The target is a ThiS family protein from Syntrophorhabdaceae, possibly a single domain of it, and the binder is a helical miniprotein of 73 residues. Every structure and outcome here comes from computation, with no affinity measured.

Target sequence: MKIKIKTTIAIQGMPSEVALEAGTLRDLLDMLLRGSYFAKEVIDRRTGELVLDGLFQVHLNDLPYLQLPDGMETKLRDGDVVTLSPILIGGG

Starting binder: HHLSFEEKRRILTFTFKIIVQQKMQEVGGPLSKKELRNILNEARKSFRLNYGIDLSDKKFPFPYFEEVYKEIQ

Folding the sequences together gives this model.
Amino acid sequence: MKIKIKTTIAIQGMPSEVALEAGTLRDLLDMLLRGSYFAKEVIDRRTGELVLDGLFQVHLNDLPYLQLPDGMETKLRDGDVVTLSPILIGGG
Amino acid sequence: HHLSFEEKRRILTFTFKIIVQQKMQEVGGPLSKKELRNILNEARKSFRLNYGIDLSDKKFPFPYFEEVYKEIQ
Repeated sequence: MKIKIKTTIAIQGMPSEVALEAGTLRDLLDMLLRGSYFAKEVIDRRTGELVLDGLFQVHLNDLPYLQLPDGMETKLRDGDVVTLSPILIGGG
Repeated sequence: HHLSFEEKRRILTFTFKIIVQQKMQEVGGPLSKKELRNILNEARKSFRLNYGIDLSDKKFPFPYFEEVYKEIQ
């Protein structure tokens, strides 16, 4: 399946589209962020888990992930749009 | 208990990295020490606006952010 990636500002190394066999929102975010130059900030070194609080707002098809019934475990579908928005950027 | 020291450092460092990559794209090259100091101050202002907390140079010193900049080169 193909997932579209949007960002509210340009982020170096962030693809606009990703091919994924099957998976959840968490699986996609792990793939995008674990190898990024943000990895030290978005991955808890002690647990190996994603920590996005204070860093990124994440939307799936314009819906905040915390409002999804399955949250991060939401299964993705072909053509889904995931938006990553750095929280402290653009504010005023 | 709301934000730990490690959470503050993580958020500030992430925000610094984002602004640095934006500025490097705008100028088409590396940034000066003065520009890095200005970026750190910008990130601190954003943090204060969002959390109401001033992050001091003593706890979050500029040399740490110089090393962060070198790592993302």

The target's site combines nonpolar side chains, including Phe38, Leu55, Phe56, Pro86, Leu88 and Ile89, with charged Lys40 and Glu41. The binder lays its first helix across this surface, while its second helix meets Leu88 and its third reaches Tyr37 and Lys40. Each mutant is compared with the running best, initially the starting binder.

What is predicted for binding when Phe14 goes to Trp, Ile18 to Val and Glu71 to Lys?

Decline, and a large one, so the starting binder stays. Phe14 and Ile18, in the first helix, originally share the target's Phe38 and Pro86, while Glu71 in the third forms a salt bridge with its Lys40. The mutant cannot be placed reliably on the target. Reshaped packing and a reversed charge are both plausible causes.

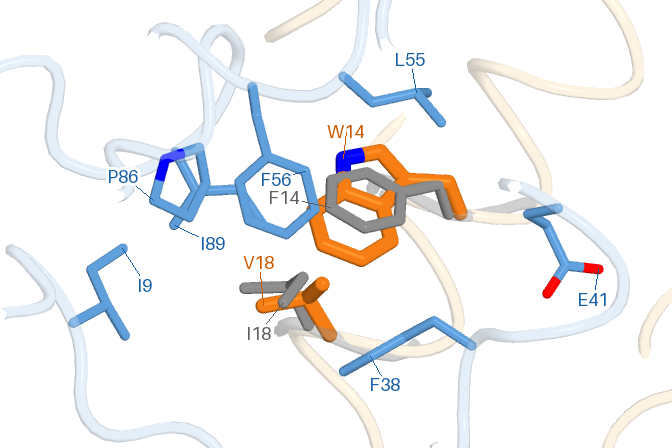
Phe14 to Trp and Ile18 to Val near the target's Phe38, Leu55 and Pro86, with old side chains gray, new ones orange and target residues blue. Here and below, any dashes link polar atoms that lie close in one sampled model; a bond that most other predictions lack is treated as absent in the text.

Is it worth changing Ile11 to Trp, Phe14 to Lys and Ile72 to Asn?

Probably not; binding is predicted to fall sharply, and none is kept. Ile11 in the first helix normally rests on the target's Gly54, Leu55 and Leu88, and Ile72 in the third on its Tyr37. Again no dependable bound arrangement emerges. Burying lysine's charge where Phe14 sat is likely costly, though the other replacements may contribute.

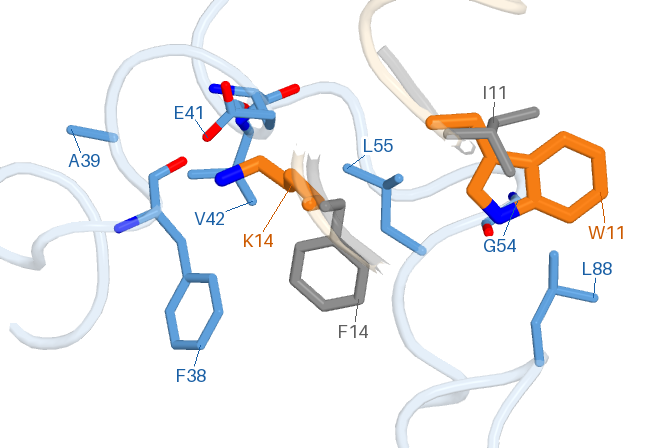
Phe14 to Lys and Ile11 to Trp, overlaid on the earlier design's pose near the target's Phe38, Glu41, Leu55 and Leu88.

Do Lys45 to Arg and Tyr51 to His reduce binding?

No, they are predicted to increase it, and this mutant becomes the running best. Both lie in the second helix, where position 45 has no lasting contact either way. Tyr51 leaned on the target's Leu88, whereas the smaller histidine meets Ile89. The binder shifts, bringing its Phe14 against the target's Val42 and its Phe47 against Ile89, while its Ile18 trades Ile89 for Leu88. This reseating may explain the gain, but neither replacement is tested alone.

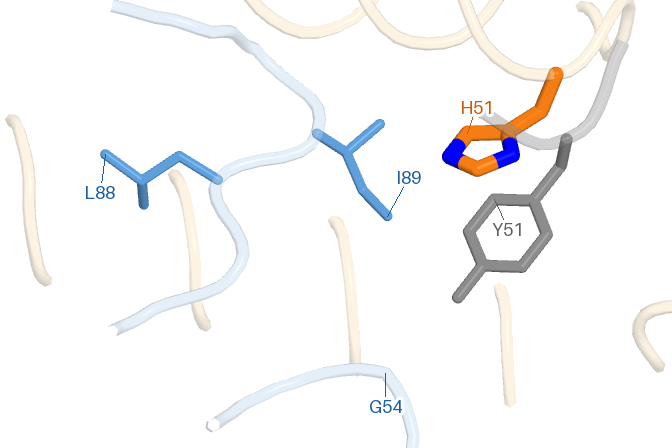
Tyr51 to His beside the target's Leu88 and Ile89.

What verdict describes the predicted effect of Phe47 to Trp?

Decline, by a wide margin, so Phe47 stays. This second-helix ring lies against the target's Ile89, but tryptophan meets Ile87 instead. In the first helix, Ile11 loses the target's Leu55 and Phe14 loses its Val42, suggesting that the bulkier ring disturbs packing well beyond its own position.

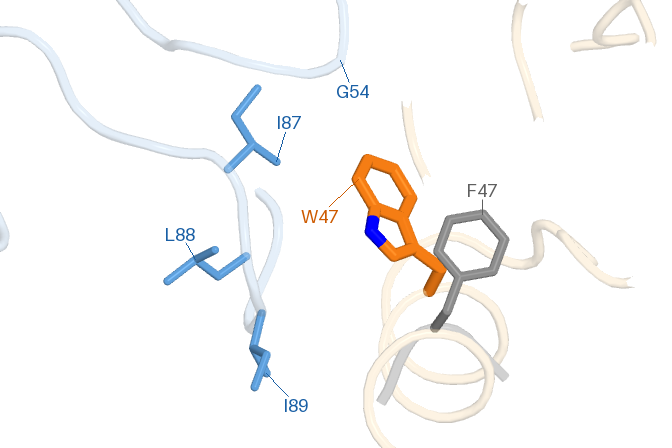
Phe47 to Trp near the target's Ile87, Leu88 and Ile89.

Would Lys17 to Glu with Phe47 to Leu be worthwhile?

Probably not; weaker binding is expected, and the running best stands. Lys17, in the first helix, forms a salt bridge with the target's Glu41 and a hydrogen bond to the backbone of Tyr37. Glutamate loses both and puts a negative charge near Glu41. Repulsion is a reasonable explanation, although Leu47 also differs, touching the target's Leu88 in place of Ile89.

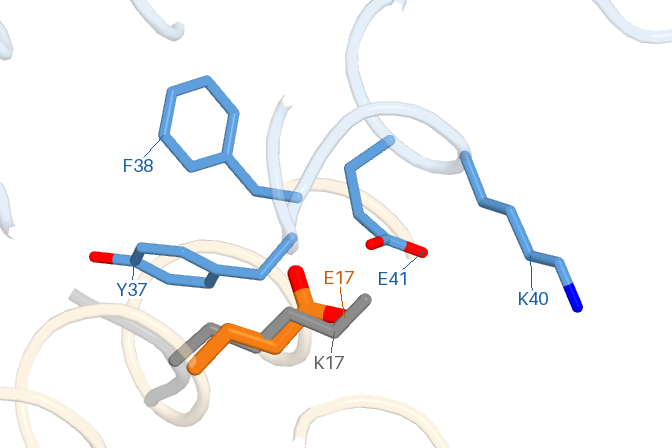
Lys17 to Glu near the target's Tyr37, Phe38 and Glu41.

Does binding suffer with Glu42 to Tyr and Ser46 to Asn?

No, it is predicted to hold about level, and the pair is not adopted. In the second helix, position 42 stays out of steady contact. Ser46 touches the target's Ile89 and hydrogen-bonds to the backbone of Gly90, while asparagine only grazes Leu88. New packing of the binder's Ile18 on Ile89 and His51 on Leu88 may offset the losses.

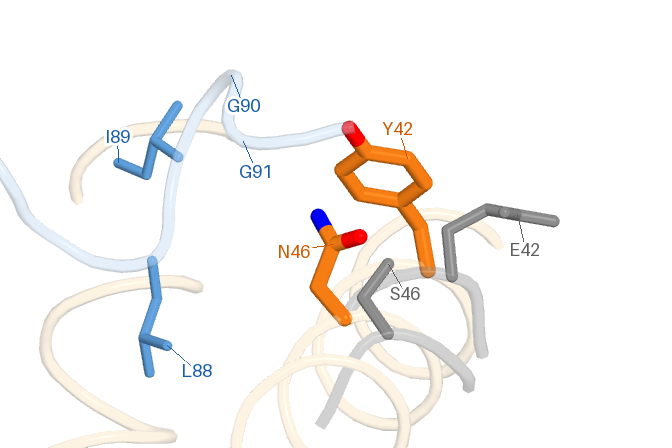
Ser46 to Asn and Glu42 to Tyr, with the target's Leu88, Ile89 and Gly90.

How is Arg10 to Leu expected to affect binding?

Decline, a steep one, so arginine remains. From the first helix, Arg10 reaches the target's Glu41 and Leu55, but leucine keeps only Glu41. The binder's Ile11, Phe14 and Ile72 also lose contacts. Arginine's length and positive charge probably suit this acidic edge of the site and help seat the helix.

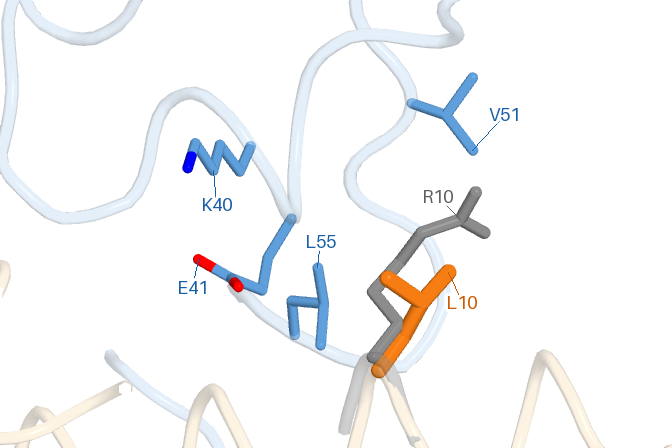
Arg10 to Leu near the target's Glu41, Val51 and Leu55.

Is Ile18 to Met worth making?

Probably not; a large drop in binding is predicted, and Ile18 is retained. Isoleucine sits against the target's Phe38 and Leu88. Methionine keeps these and extends to the target's Ile9, Ile11 and Pro86, although the binder's Phe14 loses Val42. The contacts do not readily explain such a drop. Perhaps compact, branched isoleucine fits better than a long, flexible chain.

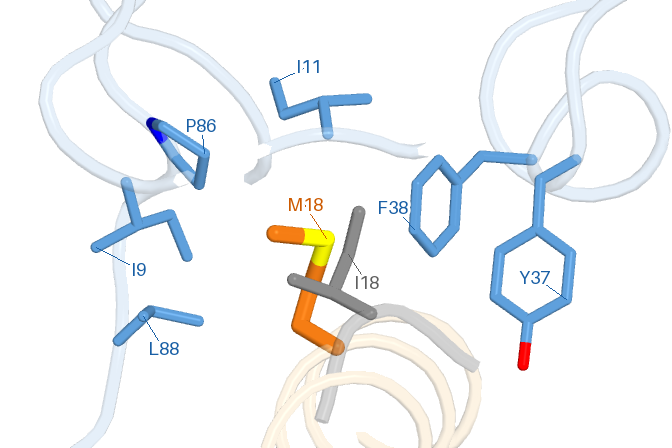
Ile18 to Met among the target's Ile9, Ile11, Phe38, Pro86 and Leu88.

Do Lys17 to Leu and Ala43 to Val weaken binding?

Yes, they are predicted to, and both are dropped. Leucine still lies against the target's Tyr37 and Phe38, but cannot make lysine's salt bridge or hydrogen bond. In the second helix, valine loses alanine's faint touch on the target's Ile89. Together with the glutamate mutant, this suggests that Lys17 offers more than packing, though neither mutant isolates it.

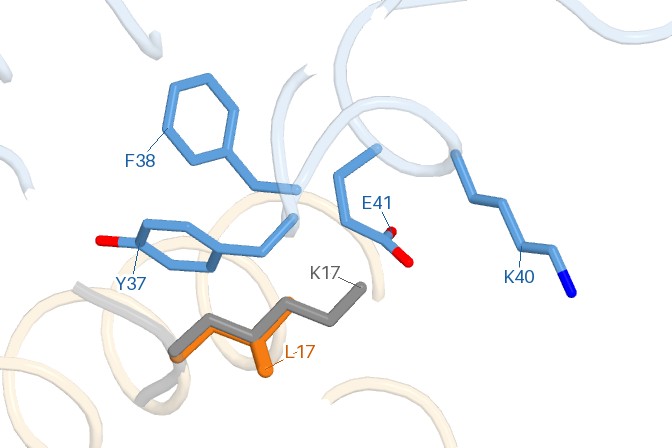
Lys17 to Leu beside the target's Tyr37, Phe38 and Glu41.

Which word sums up the prediction for Phe14 to Val?

Decline, so phenylalanine stays. Its ring spans the target's Phe38, Glu41, Val42, Leu55, Phe56 and Pro86, whereas valine reaches only Glu41 and Leu55. Valine is nonpolar too, but is probably too small to fill this hollow.

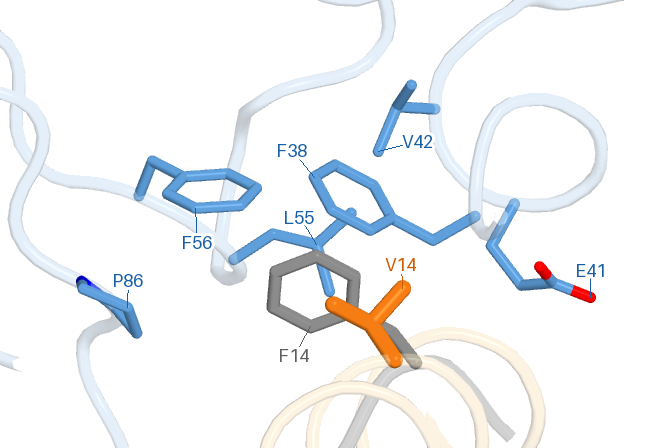
Phe14 to Val amid the target's Phe38, Glu41, Val42, Leu55, Phe56 and Pro86.

Is there anything to gain from Gln21 to Val?

Not for binding; little change is expected, and the running best is unchanged. Both side chains touch the target's Gln12 and Tyr37 from the first helix. The binder's Ile18 and Ile72 lose some packing without evident cost. Glutamine's amide appears dispensable here.

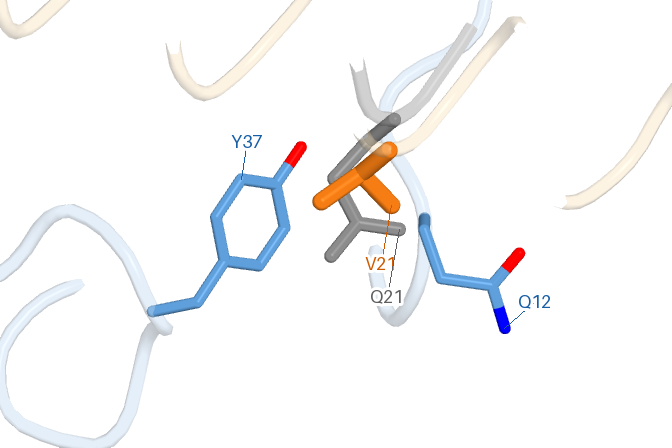
Gln21 to Val next to the target's Gln12 and Tyr37.

Does Ile19 to Leu reduce binding?

No, the prediction is an increase, making this the running best. Ile19, in the first helix, has no steady contact in the preceding design, but leucine reaches the target's Ile89. Branching farther from the backbone may help it get there, and leucine also favors helices. The binder's Arg10 gains a hydrogen bond to the backbone of the target's Val51, and its Ile11 and Ile18 regain Leu88 and Ile89 respectively, although some other packing is lost.

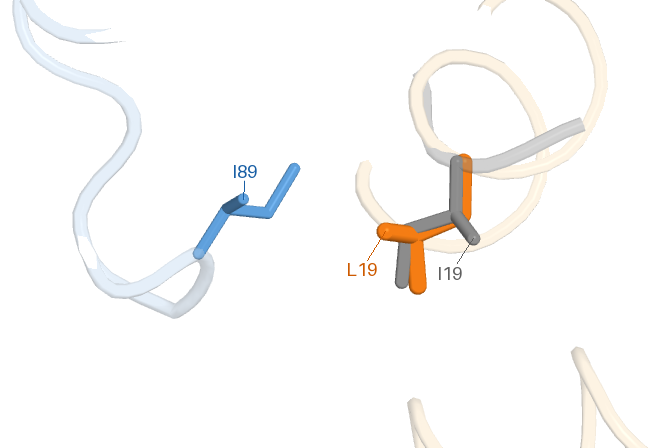
Ile19 to Leu beside the target's Ile89.

What is the predicted consequence of Lys34 to Ser and Lys59 to Glu?

Decline, and neither is carried forward. Position 34 in the second helix and position 59 in a loop make no stable target contact before or after. Yet the binder moves, and its Arg10 loses the bond to the target's Val51. Direct contacts do not explain this, though lowering the binder's positive charge might act indirectly.

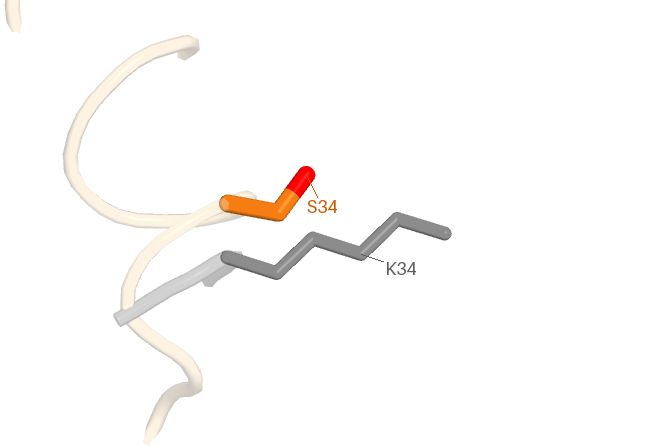
Lys34 to Ser, with no target residue close enough to draw.

Are Val20 to Gly, Gln21 to Asn and Ile39 to Val worth making together?

Probably, yes. A gain in binding is predicted, and all three enter the running best. Positions 20 in the first helix and 39 in the second have no persistent contact in either form, and Asn21 touches the target's Tyr37 as glutamine did. The binder's Glu71 now packs against the target's Lys40, but also approaches the like-charged Glu41. These small differences leave the gain unexplained.

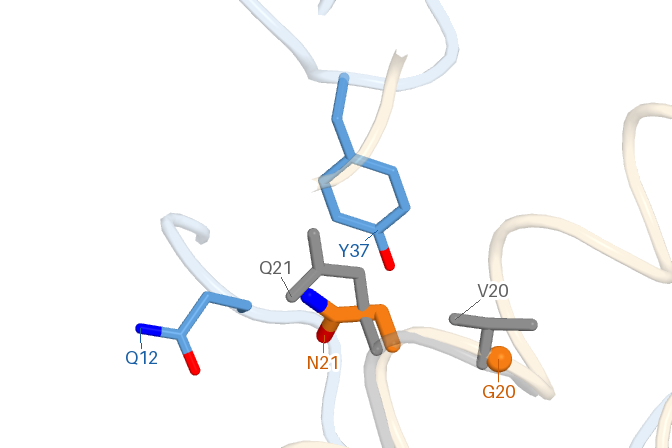
Gln21 to Asn and Val20 to Gly, with the target's Gln12 and Tyr37.

Is binding reduced by Leu19 to Phe, Gln22 to Tyr and Ser46 to Ile?

Yes, according to the prediction, so the running best stands. Phe19 leaves the target's Ile89 for Ile9 and Leu88, and Tyr22, also in the first helix, firms up glutamine's light contact with Ile9 and Ala10. Ile46 touches Leu88 but cannot make the hydrogen bond that serine now forms with its backbone. The binder's Thr15 and Ile18 lose Ile89 too, so the added bulk may displace more useful contacts than it supplies.

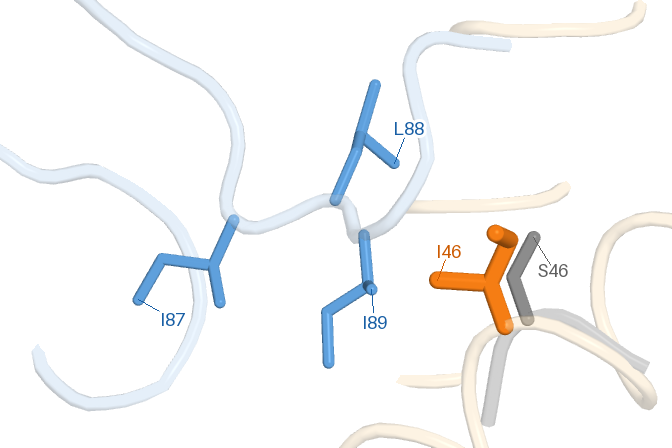
Ser46 to Ile near the target's Ile87, Leu88 and Ile89.

What verdict fits the prediction for Lys17 to Gln, Ile18 to Trp and Phe47 to Ile?

Decline, a severe one, and none is kept. Glutamine gives up lysine's salt bridge and hydrogen bond. Tryptophan leaves the target's Tyr37, Phe38 and Pro86 for Ile9 and the backbone of Ala10, keeping Ile89. Ile47 only brushes Leu88, on which phenylalanine rested. The binder's Arg9 picks up a salt bridge to the target's Glu41, apparently too little to compensate.

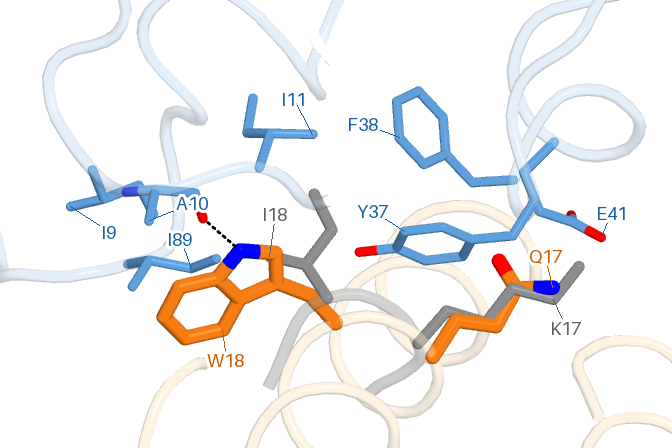
Ile18 to Trp and Lys17 to Gln near the target's Ile9, Ala10, Tyr37, Phe38 and Glu41.

The best design overall carries Ile19 to Leu, Val20 to Gly, Gln21 to Asn, Ile39 to Val, Lys45 to Arg and Tyr51 to His. It is predicted to bind far better than the starting binder, with a confidently modelled interface.

Final binder: HHLSFEEKRRILTFTFKILGNQKMQEVGGPLSKKELRNVLNEARRSFRLNHGIDLSDKKFPFPYFEEVYKEIQ

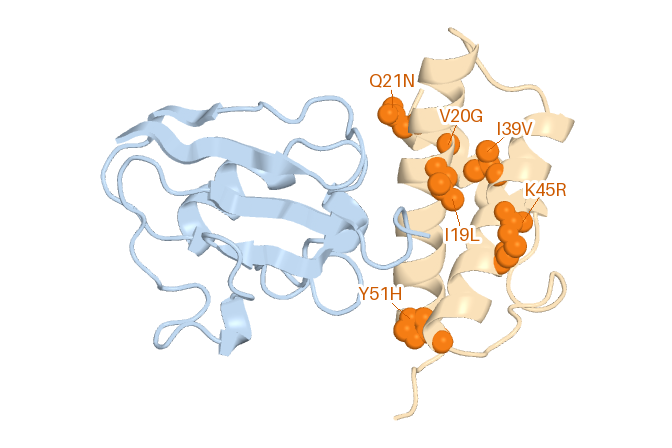
The whole final complex, with the target pale blue, the binder pale orange and side chains that differ from the start as orange spheres.

What does this target want from a binder?

The predictions favor a first helix with closely fitted nonpolar side chains: Phe14 in the hollow around the target's Phe38, Leu55 and Phe56, compact Ile18 against Phe38 and Pro86, and Leu19 reaching Ile89. The binder's Ile11 and Thr15 extend this surface over Leu88. Alongside it, they favor long, positive side chains, with Arg10 bonding to the target backbone at Glu41, Val51 and Asp53, and Lys17 pairing with Glu41. From the second helix, Phe47 and Ser46 hold the target's Leu88, while the third helix's Glu71 and Ile72 meet its Lys40 and Tyr37. Binder position 21 appears tolerant.

The predictions disfavor shrinking Phe14, lengthening Ile18, enlarging Phe47 and making Arg10 nonpolar. Removing the charge of Lys17 also looks unfavorable, though it is only tested alongside other replacements. Fit appears to matter more than simply touching more of the target.